The problem this site posed was one of mixed chemistry. The target, a DUF2493 domain-containing protein from a Nitrospiraceae bacterium (the chain shown may be one domain of it), offered a greasy patch on its strands beside a helix and loops carrying both acids and arginines. A binder had to bury something oily in the patch while answering charges of both signs around it. Nothing here was measured in the laboratory: the structures and the effects on binding were all computed predictions.

The target chain was this: MMWYLVSGSRDFPDESLVRETIRRVVQSTDTLLHGGARGVDTWCAEEAKQCGATVLHRPARWETYGRSAGMQRNTDMLKEVVEQADPYHVFLFWDGQSRGTAHMLLMVRKRKLPHTLILPE

The binder was a nanobody, a single antibody domain that reaches its target through three loops, CDR1 to CDR3. It began as: QVKLEESGGGLVQAGGSLRLSCAASERLSGSANMAWFRQAPGAEREFVAVIYSVNGRTYYADSVKGRFTISRDNAKVTVYLQMNNLKREDTAVYFCAVQLLFRRPERPEYYDYWGQGTQVTVSS

A model of the two together, with the target as the first chain:
């Protein structure tokens, strides 16, 4: 039983790479945690659901945090997986430009958390 | 520099079995994946199987699914390929490969380190 936190660029150019990765890695006994953004988050959630895995959605609270809602959501998700899951892994699908995914990458690398960075091929 | 050493190849009759081993010279990172490829005379290298470092899940080419099993030891230093019910079309040089960045497993160009290969010959 594994928890996967996924984060990725909304405009990540390779949908099939994202879906294939999730389909090949995620099992029905696993949990996938995502922020609900379009693109990577949505594709991962759809594939994990088709694998029969538990899918947890943590939307940004724009009303509460305004412009910082995305970063706060990312911080909260990372805290949740670190505190509640054993084992866990972070998948980052990054186009090399998006700031939200870059923020998540910085956090996981600073804390040396288990992760995989996936760039467009 | 990671060095990969394959062993276990040889001559076998159709219907038989072989077990290939590949040892890495050092421990691989937690995101590295290990795979087997094969190359028949006059053909391109073809994907056989991959084992994902993150959780040990496996993925197979359709031509070997149900007959071949990839596995690795707990230290993630050695990967194996158990080949059962071998056929003439399985005759090839088999290569162990390591992918440092997580990418599609089927593309040889996405692998950073390669072994020298071990010959498997299936006689009819």
């Amino acid at each position: 039983m594994m928890w996967y936190l996924v984060s990725g660029s909304r405009d990540f150019p390779d949908e099939s790479l994202v879906r294939e990765t999730i389909r090949r890695v995620v099992q029905s006994t696993d949990t996938l945690l995502h922020g609900g953004a379009r693109g990577v988050d949505t594709w991962c959630a759809e594939e994990a659901k088709q694998c029969g895995a538990t899918v947890l959605h943590r939307p940004a609270r724009w009303e509460t945090y305004g412009r910082s809602a995305g970063m706060q959501r990312n911080t909260d998700m990372l805290k949740e997986v670190v505190e509640q899951a054993d084992p866990y892994h972070v998948f980052l699908f990054w186009d090399g430009q998006s700031r939200g995914t870059a923020h998540m990458l910085l956090m996981v690398r600073k804390r040396k958390l288990p992760h995989t960075l996936i760039l467009p091929e | 520099q990671v060095k990969l050493e394959e062993s276990g190849g040889g001559l076998v009759q159709a219907g038989g079995s072989l077990r290939l081993s590949c040892a890495a010279s050092e421990r691989l990172s937690g995101s590295a994946n290990m795979a087997w490829f094969r190359q028949a005379p006059g053909a391109e290298r073809e994907f056989v199987a991959v084992i994902y470092s993150v959780n040990g899940r496996t993925y197979y080419a359709d031509s070997v699914k149900g007959r071949f099993t990839i596995s690795r030891d707990n230290a993630k230093v050695t990967v194996y390929l158990q080949m059962n019910n071998l056929k003439r079309e399985d005759t090839a040089v088999y290569f162990c490969a390591v992918q440092l960045l997580f990418r599609r497993p089927e593309r040889p160009e996405y692998y950073d380190y390669w072994g020298q290969g071990t010959q498997v010959t299936v006689s009819s």

Residues were numbered straight along each chain, not by an antibody scheme. In the starting model, the binder's F102, in CDR3, sat on the oily patch, against the target's T21, V25, F91, T116 and I118. Next to it, the binder's R104 formed salt bridges with the target's D14, E20 and E121. From CDR2, the binder's Y52 and Y59 lay against the target's R24, which also paired with the binder's E106. The binder's R57 used its side chain to hydrogen-bond to the backbone of the target's V25 and V26. That was the first parent.

The first design was R57Q+F102W, one mutation in CDR2 and one in CDR3. Modelled in complex with the target, it was seemingly a weaker binder than the parent. R57 had been holding the target's backbone and resting on V25 and Q27, while F102 filled the oily patch. The model gave no placement of Q57 or W102 that could be trusted, so there were no new contacts to compare. Glutamine is shorter than arginine and has no charge, which may have cost some grip, but the pair was not separated. The parent stayed as it was.

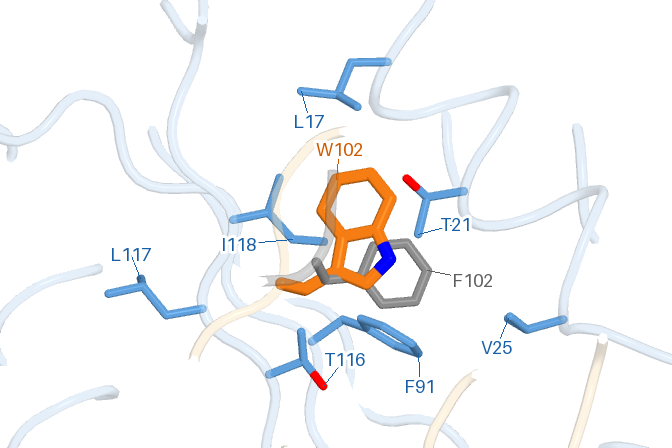
F102W in close-up, with the old side chain gray, the new one orange, and the target's L17, T21, V25, F91, T116, L117 and I118 blue. Throughout, dashed lines are the polar contacts of just the one model drawn; the text follows the consensus of the predictions, so the two can differ.

The next design carried R104Y alone, in CDR3. After this mutation, the predicted affinity for the target was about the same. The arginine's salt bridges to the target's D14, E20 and E121 were gone. In their place, Y104 hydrogen-bonded to D14 and to the backbone of L17, and lay against S16, L17 and E20. A plausible reading is that the ring's contact surface made up for the lost charge pairing. With no gain predicted, the parent kept R104.

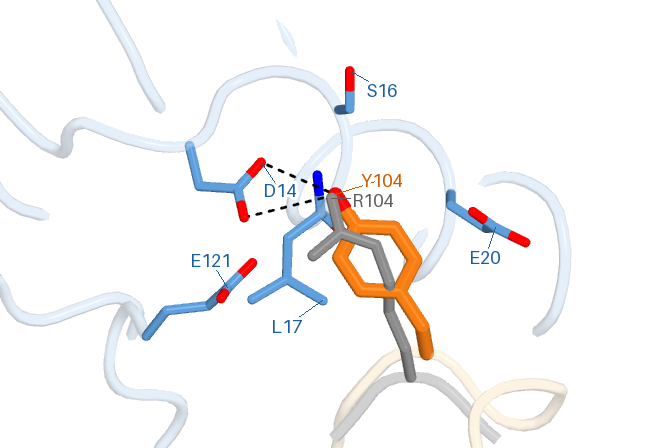
R104Y beside the target's D14, S16, L17, E20 and E121.

Then came V54I+R57G, both in CDR2. With the two introduced into the binder, binding to the target was predicted to weaken by a large margin. V54 had been touching the target's H89, and R57 had been bonded to the V25 and V26 backbone. Neither new residue could be placed with confidence. Glycine has no side chain with which to replace arginine's contacts, so that loss may have mattered, though nothing here isolated it from V54I. The parent was unchanged.

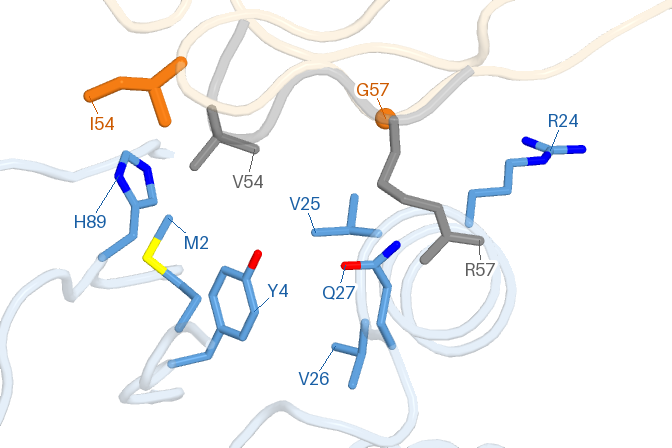
V54I and R57G, laid onto the earlier design's pose, near the target's M2, Y4, R24, V25, V26, Q27 and H89.

F102L was tried by itself, at the center of the oily patch. With it engineered into the parent, the target was expected to find the binder a much looser partner. F102 had touched T21, V25, F91, T116 and I118 on the target, and the model could not settle L102 reliably. Leucine is just as oily but has no aromatic ring, so oiliness alone was probably not enough here. F102 stayed in the parent.

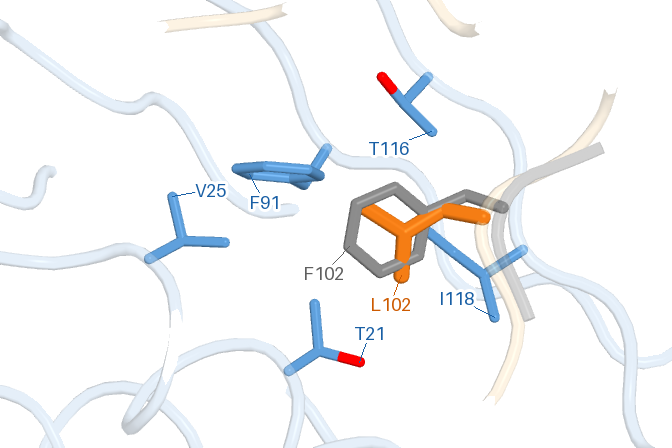
F102L at the target's T21, V25, F91, T116 and I118.

The following design, F102W+R104Y, joined two mutations already seen, this time with R57 left in place. Modelled in complex with the target, it was seemingly a stronger binder than the parent. W102 kept all five of the phenylalanine's contacts and added a hydrogen bond to the target's T21. Y104 again bonded to D14 and the L17 backbone. R104Y alone had been predicted neutral, so the larger tryptophan ring may have supplied the gain, perhaps with help from its neighbor, but F102W was never tested alone. Both mutations entered the parent.

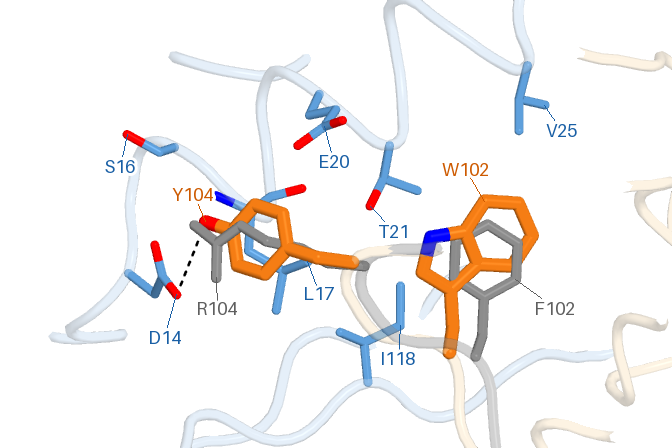
F102W and R104Y with the target's D14, S16, L17, E20, T21, V25 and I118.

R103Y+E106F came next, on either side of that region of CDR3. After these mutations, the predicted affinity for the target was far lower. In the parent, R103 hydrogen-bonded to the backbone of the target's L119, and E106 held a salt bridge with R24. Neither replacement had a dependable placement. Phenylalanine cannot form a salt bridge, so losing the pairing with R24 was a likely part of the cost, though R103Y may have contributed as well. R103 and E106 were kept.

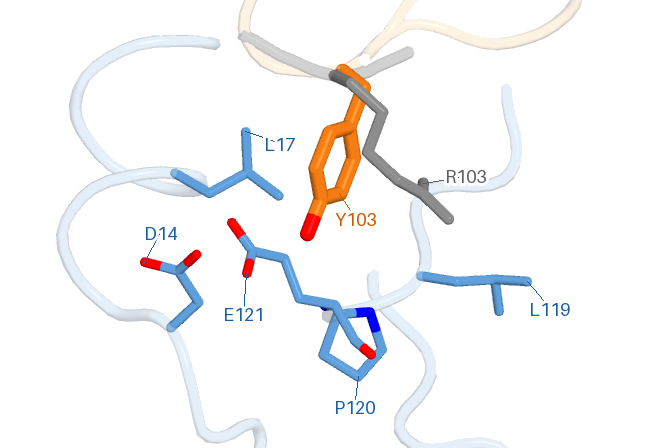
R103Y, laid onto the earlier design's pose, near the target's D14, L17, L119, P120 and E121.

Y52E was a single mutation in CDR2. With it introduced into the binder, binding to the target was predicted to weaken greatly. Y52 had both hydrogen-bonded to and rested against the target's R24. A glutamate might have been expected to attract that arginine, yet the model found no convincing place for it. Opposite charge evidently did not stand in for the tyrosine, and the missing aromatic ring is a reasonable suspect. Y52 remained.

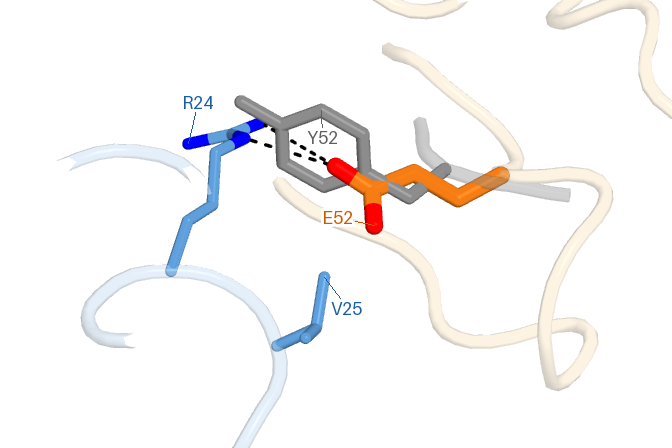
Y52E by the target's R24 and V25.

R57Q+Y59H put two mutations into CDR2. With both engineered into the binder, the target was expected to find it a tighter partner. Q57 now hydrogen-bonded to the target's Y4 and the backbone of V25, while H59 bonded to the side chain of R24 and still lay against it. There were losses too: the binder's Y52 gave up its bond to R24, and N55 its bonds to Y4 and V25. Taking a positive charge away from the neighborhood of R24 may have helped, but R57Q had fared poorly in other company, so that cannot be the whole story. The parent took on Q57 and H59 together.

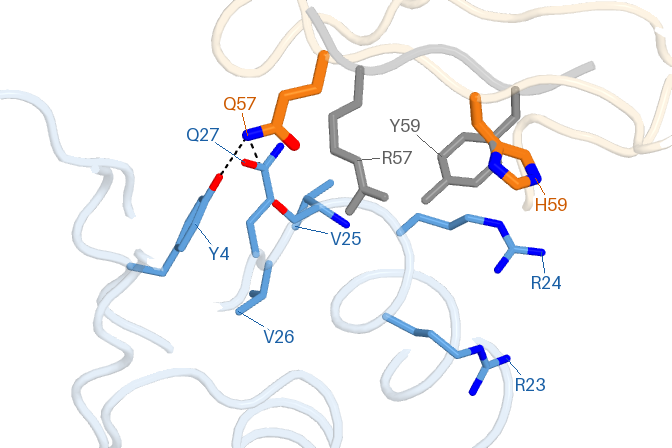
R57Q and Y59H near the target's Y4, R23, R24, V25, V26 and Q27.

Y52F+S53G followed, at adjacent CDR2 positions. Modelled in complex with the target, this variant was seemingly a much weaker binder. F52 rested on the target's R24, where Y52 had been resting on V25, and G53 made no lasting contact. The binder's N55 regained its bonds to Y4 and V25, but H59 lost its hydrogen bond to R24. That one loss hardly accounts for so large a drop, and the contacts left the cause open. The parent kept Y52 and S53.

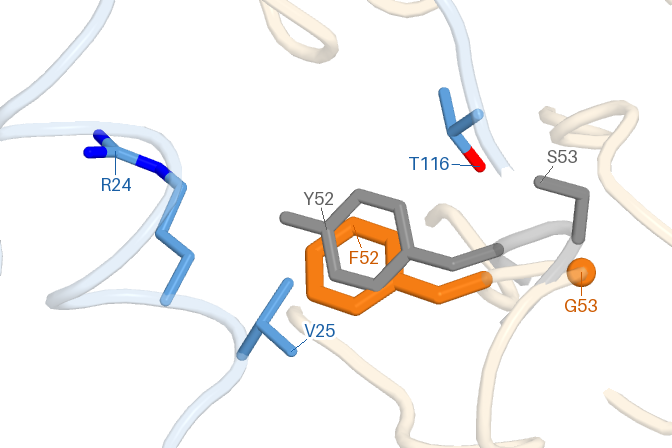
Y52F and S53G near the target's R24, V25 and T116.

P105S was a lone mutation in CDR3. After it, the predicted affinity for the target was higher. The contacts said little about why: P105 had no lasting contact with the target in this parent, S105 only grazed E20, and the binder's R103 even lost its touch on L17. Serine lacks proline's rigid ring, so a loop freer to settle is one possibility, no more than that. S105 joined the parent.

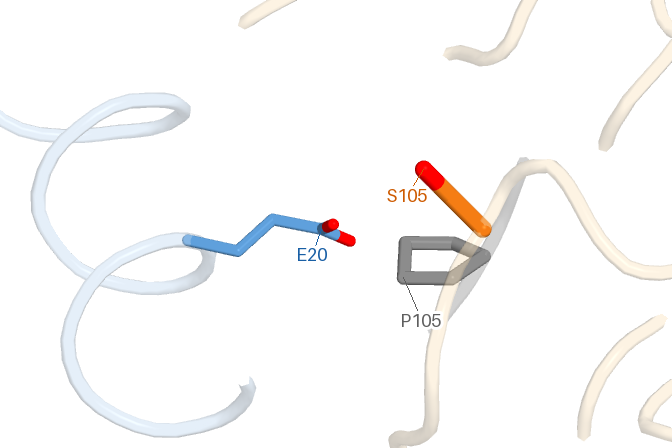
P105S beside the target's E20.

H59Y+Y104S paired a CDR2 mutation with one in CDR3. With both introduced, binding to the target was predicted to weaken by a wide margin. Y59 still lay against the target's R24 but lost the hydrogen bond that H59 had made. S104 merely brushed L17 and E20, where Y104 had bonded to D14 and covered four residues. New hydrogen bonds to R24 from the binder's Y52 and S105 did not rescue the design. Serine is too small to cover what the tyrosine ring covered, which may explain much of the loss. H59 and Y104 stayed.

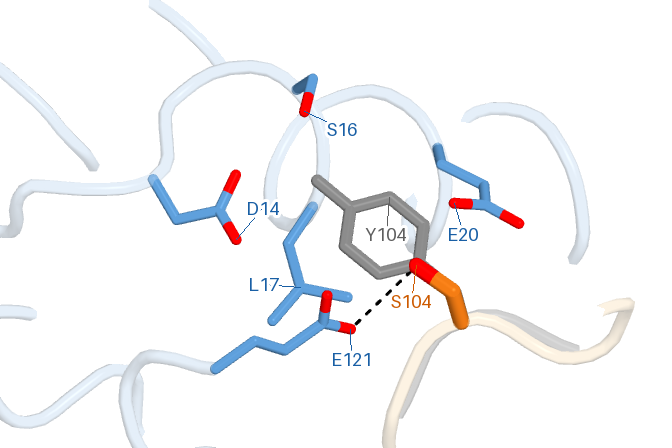
Y104S with the target's D14, S16, L17, E20 and E121.

R103L+S105G went into CDR3 next. With these engineered into the binder, the target was expected to find it a far looser partner. The parent's R103 had only light contact with L17, L119 and E121, and S105 with E20. Neither new residue was placed reliably. Leucine gave up a positive charge close to the target's acidic E121, as R103Y had done before it, and that may have hurt. S105G could equally have been to blame. The parent was unchanged.

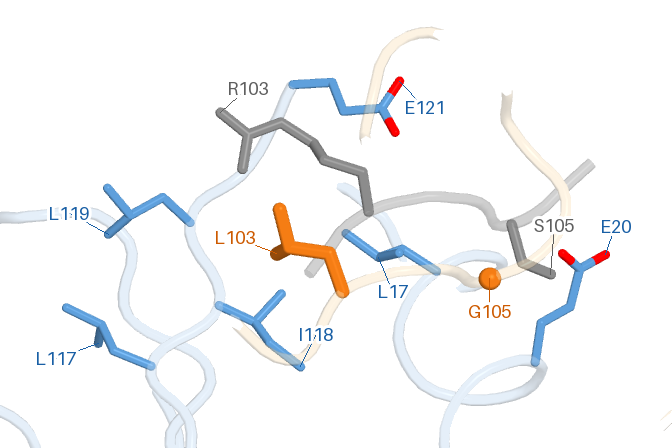
R103L and S105G near the target's L17, E20, L117, I118, L119 and E121.

S31T+W102D joined a small change in CDR1 to a drastic one in CDR3. Modelled in complex with the target, the variant was seemingly a much weaker binder. S31 had scarcely met the target's H115, whereas W102 filled the oily patch and bonded to T21. The model trusted no position for either replacement. Aspartate is small and charged, a poor match for a patch lined by V25, F91 and I118, and this was the likelier source of the damage. S31 and W102 were retained.

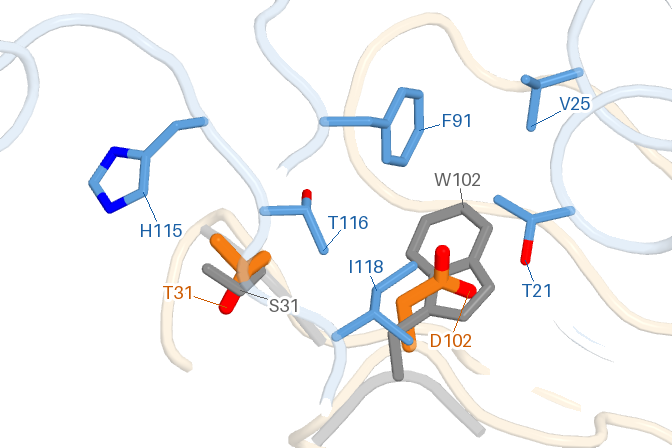
S31T and W102D, laid onto the earlier design's pose, near the target's T21, V25, F91, H115, T116 and I118.

Y52L+Y104R restored the original arginine at 104 and changed Y52 as well. After these mutations, the predicted affinity for the target was far lower. R104 recovered its salt bridges to D14, E20 and E121, yet the design still suffered. L52 only skimmed the target's R24 and V25, and the binder's W102 lost its contact with F91. Leucine, like the glutamate tried earlier, has no aromatic ring to set against R24, which may be part of the answer. Both tyrosines stayed in the parent.

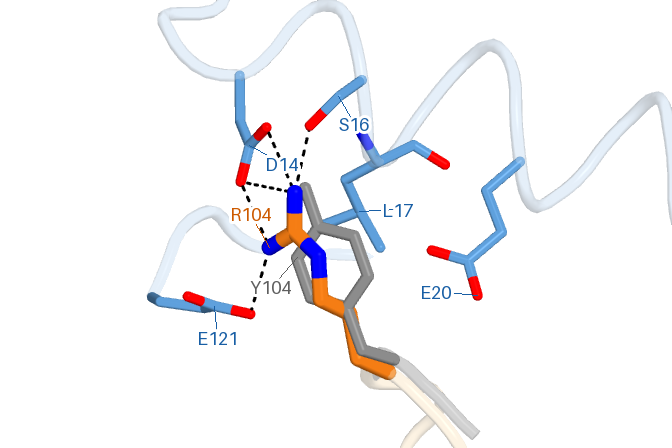
Y104R with the target's D14, S16, L17, E20 and E121.

H59N+Y104N placed asparagine at two contact positions. With both introduced, binding to the target was predicted to weaken severely. H59 had bonded to the target's R24, and Y104 had bonded to D14 and the L17 backbone while covering S16, L17 and E20. Neither asparagine had a trustworthy placement. Asparagine is polar but much smaller than tyrosine and has no ring, so lost coverage at 104 is a fair guess, with the share due to H59N unknown. The parent held.

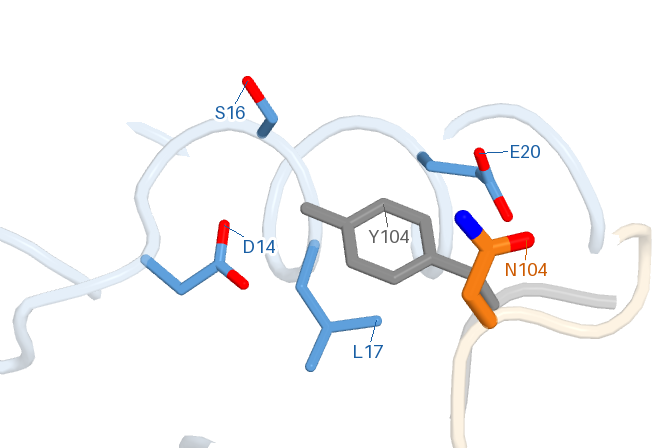
Y104N, laid onto the earlier design's pose, near the target's D14, S16, L17 and E20.

S105N+Y110T changed two more CDR3 residues. With both engineered into the binder, the target was expected to find it a much looser partner. N105 made only faint contact with E20 and R24. T110 grazed E121, losing the hydrogen bond Y110 had made there, and the binder's W102 also lost its contact with F91. Threonine is smaller than tyrosine and lacks its ring, which could account for the weaker hold on E121. The two mutations were not separated, and the parent kept S105 and Y110.

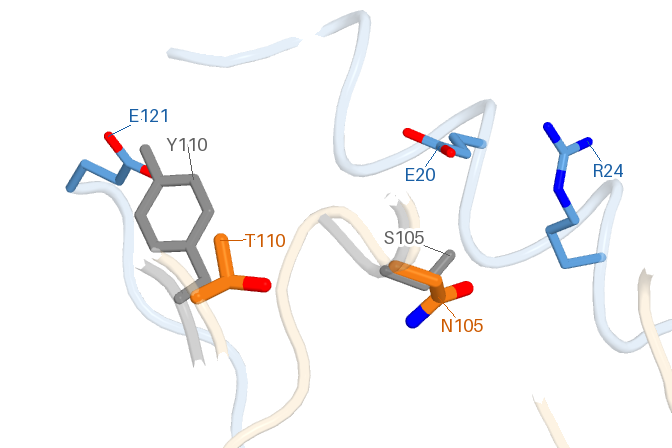
S105N and Y110T near the target's E20, R24 and E121.

S53L was a single mutation in CDR2. Modelled in complex with the target, it was seemingly a stronger binder than the parent. Neither S53 nor L53 had lasting contact with the target, so any benefit must have been indirect. Around it, the binder's S31 came to rest on T116, Y52 regained its hydrogen bond to R24, and N55 its bond to Y4, while the touches of V54 on Y4 and N55 on M2 disappeared. Why leucine should favor this arrangement, the contacts did not show. L53 was added to the parent.

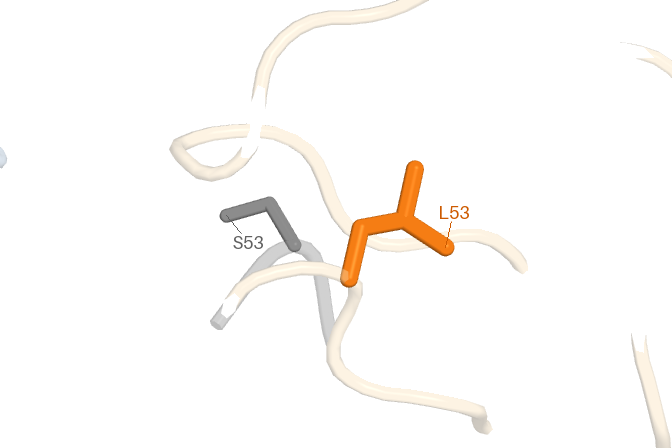
S53L in CDR2, with no target residue close enough to be drawn.

That parent was the best design overall, predicted to bind far better than the starting nanobody. It carried S53L, R57Q, Y59H, F102W, R104Y and P105S, and its full sequence was: QVKLEESGGGLVQAGGSLRLSCAASERLSGSANMAWFRQAPGAEREFVAVIYLVNGQTHYADSVKGRFTISRDNAKVTVYLQMNNLKREDTAVYFCAVQLLWRYSERPEYYDYWGQGTQVTVSS

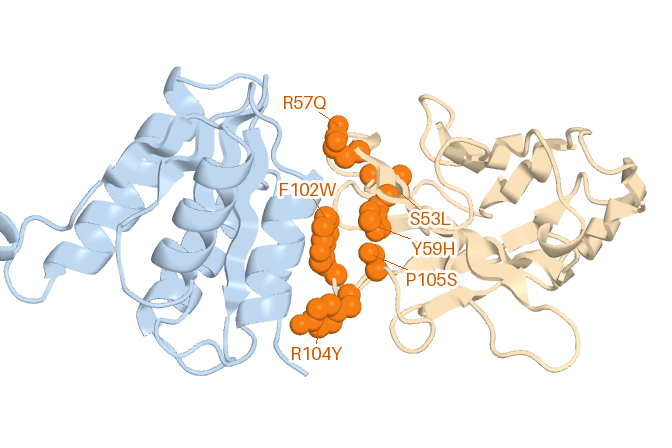
The whole final complex, with the target pale blue, the binder pale orange, and the side chains that differ from the start shown as orange spheres.

What, then, did this target want from a binder? The predictions favored a large aromatic side chain at 102, buried among the target's T21, V25, F91, T116 and I118. Tryptophan served best once R104Y accompanied it; leucine failed alone, and aspartate failed in a pair. At 104 they favored tyrosine beside D14, S16, L17 and E20. Arginine had done about as well in the starting design, but the later variants with serine, asparagine or arginine there all fell far behind, each alongside a second mutation.

Around the target's R24, the predictions favored tyrosine at 52, histidine at 59 and an acid at 106. The case for Y52 was the firmest, because glutamate failed there alone; E106 and H59 were tested only in company. Position 57 depended on its surroundings: glutamine appeared in both a weaker and a stronger design. Near E121, keeping R103 and Y110 looked prudent, though their replacements were never isolated either.

Serine at 105 and leucine at 53 each helped alone with little or no direct contact, a reminder that a contact map does not explain everything. What to avoid, on these predictions, was a small or charged residue in the oily patch, the loss of the ring at 52 or 104, and the assumption that an opposite charge can replace a well-placed aromatic.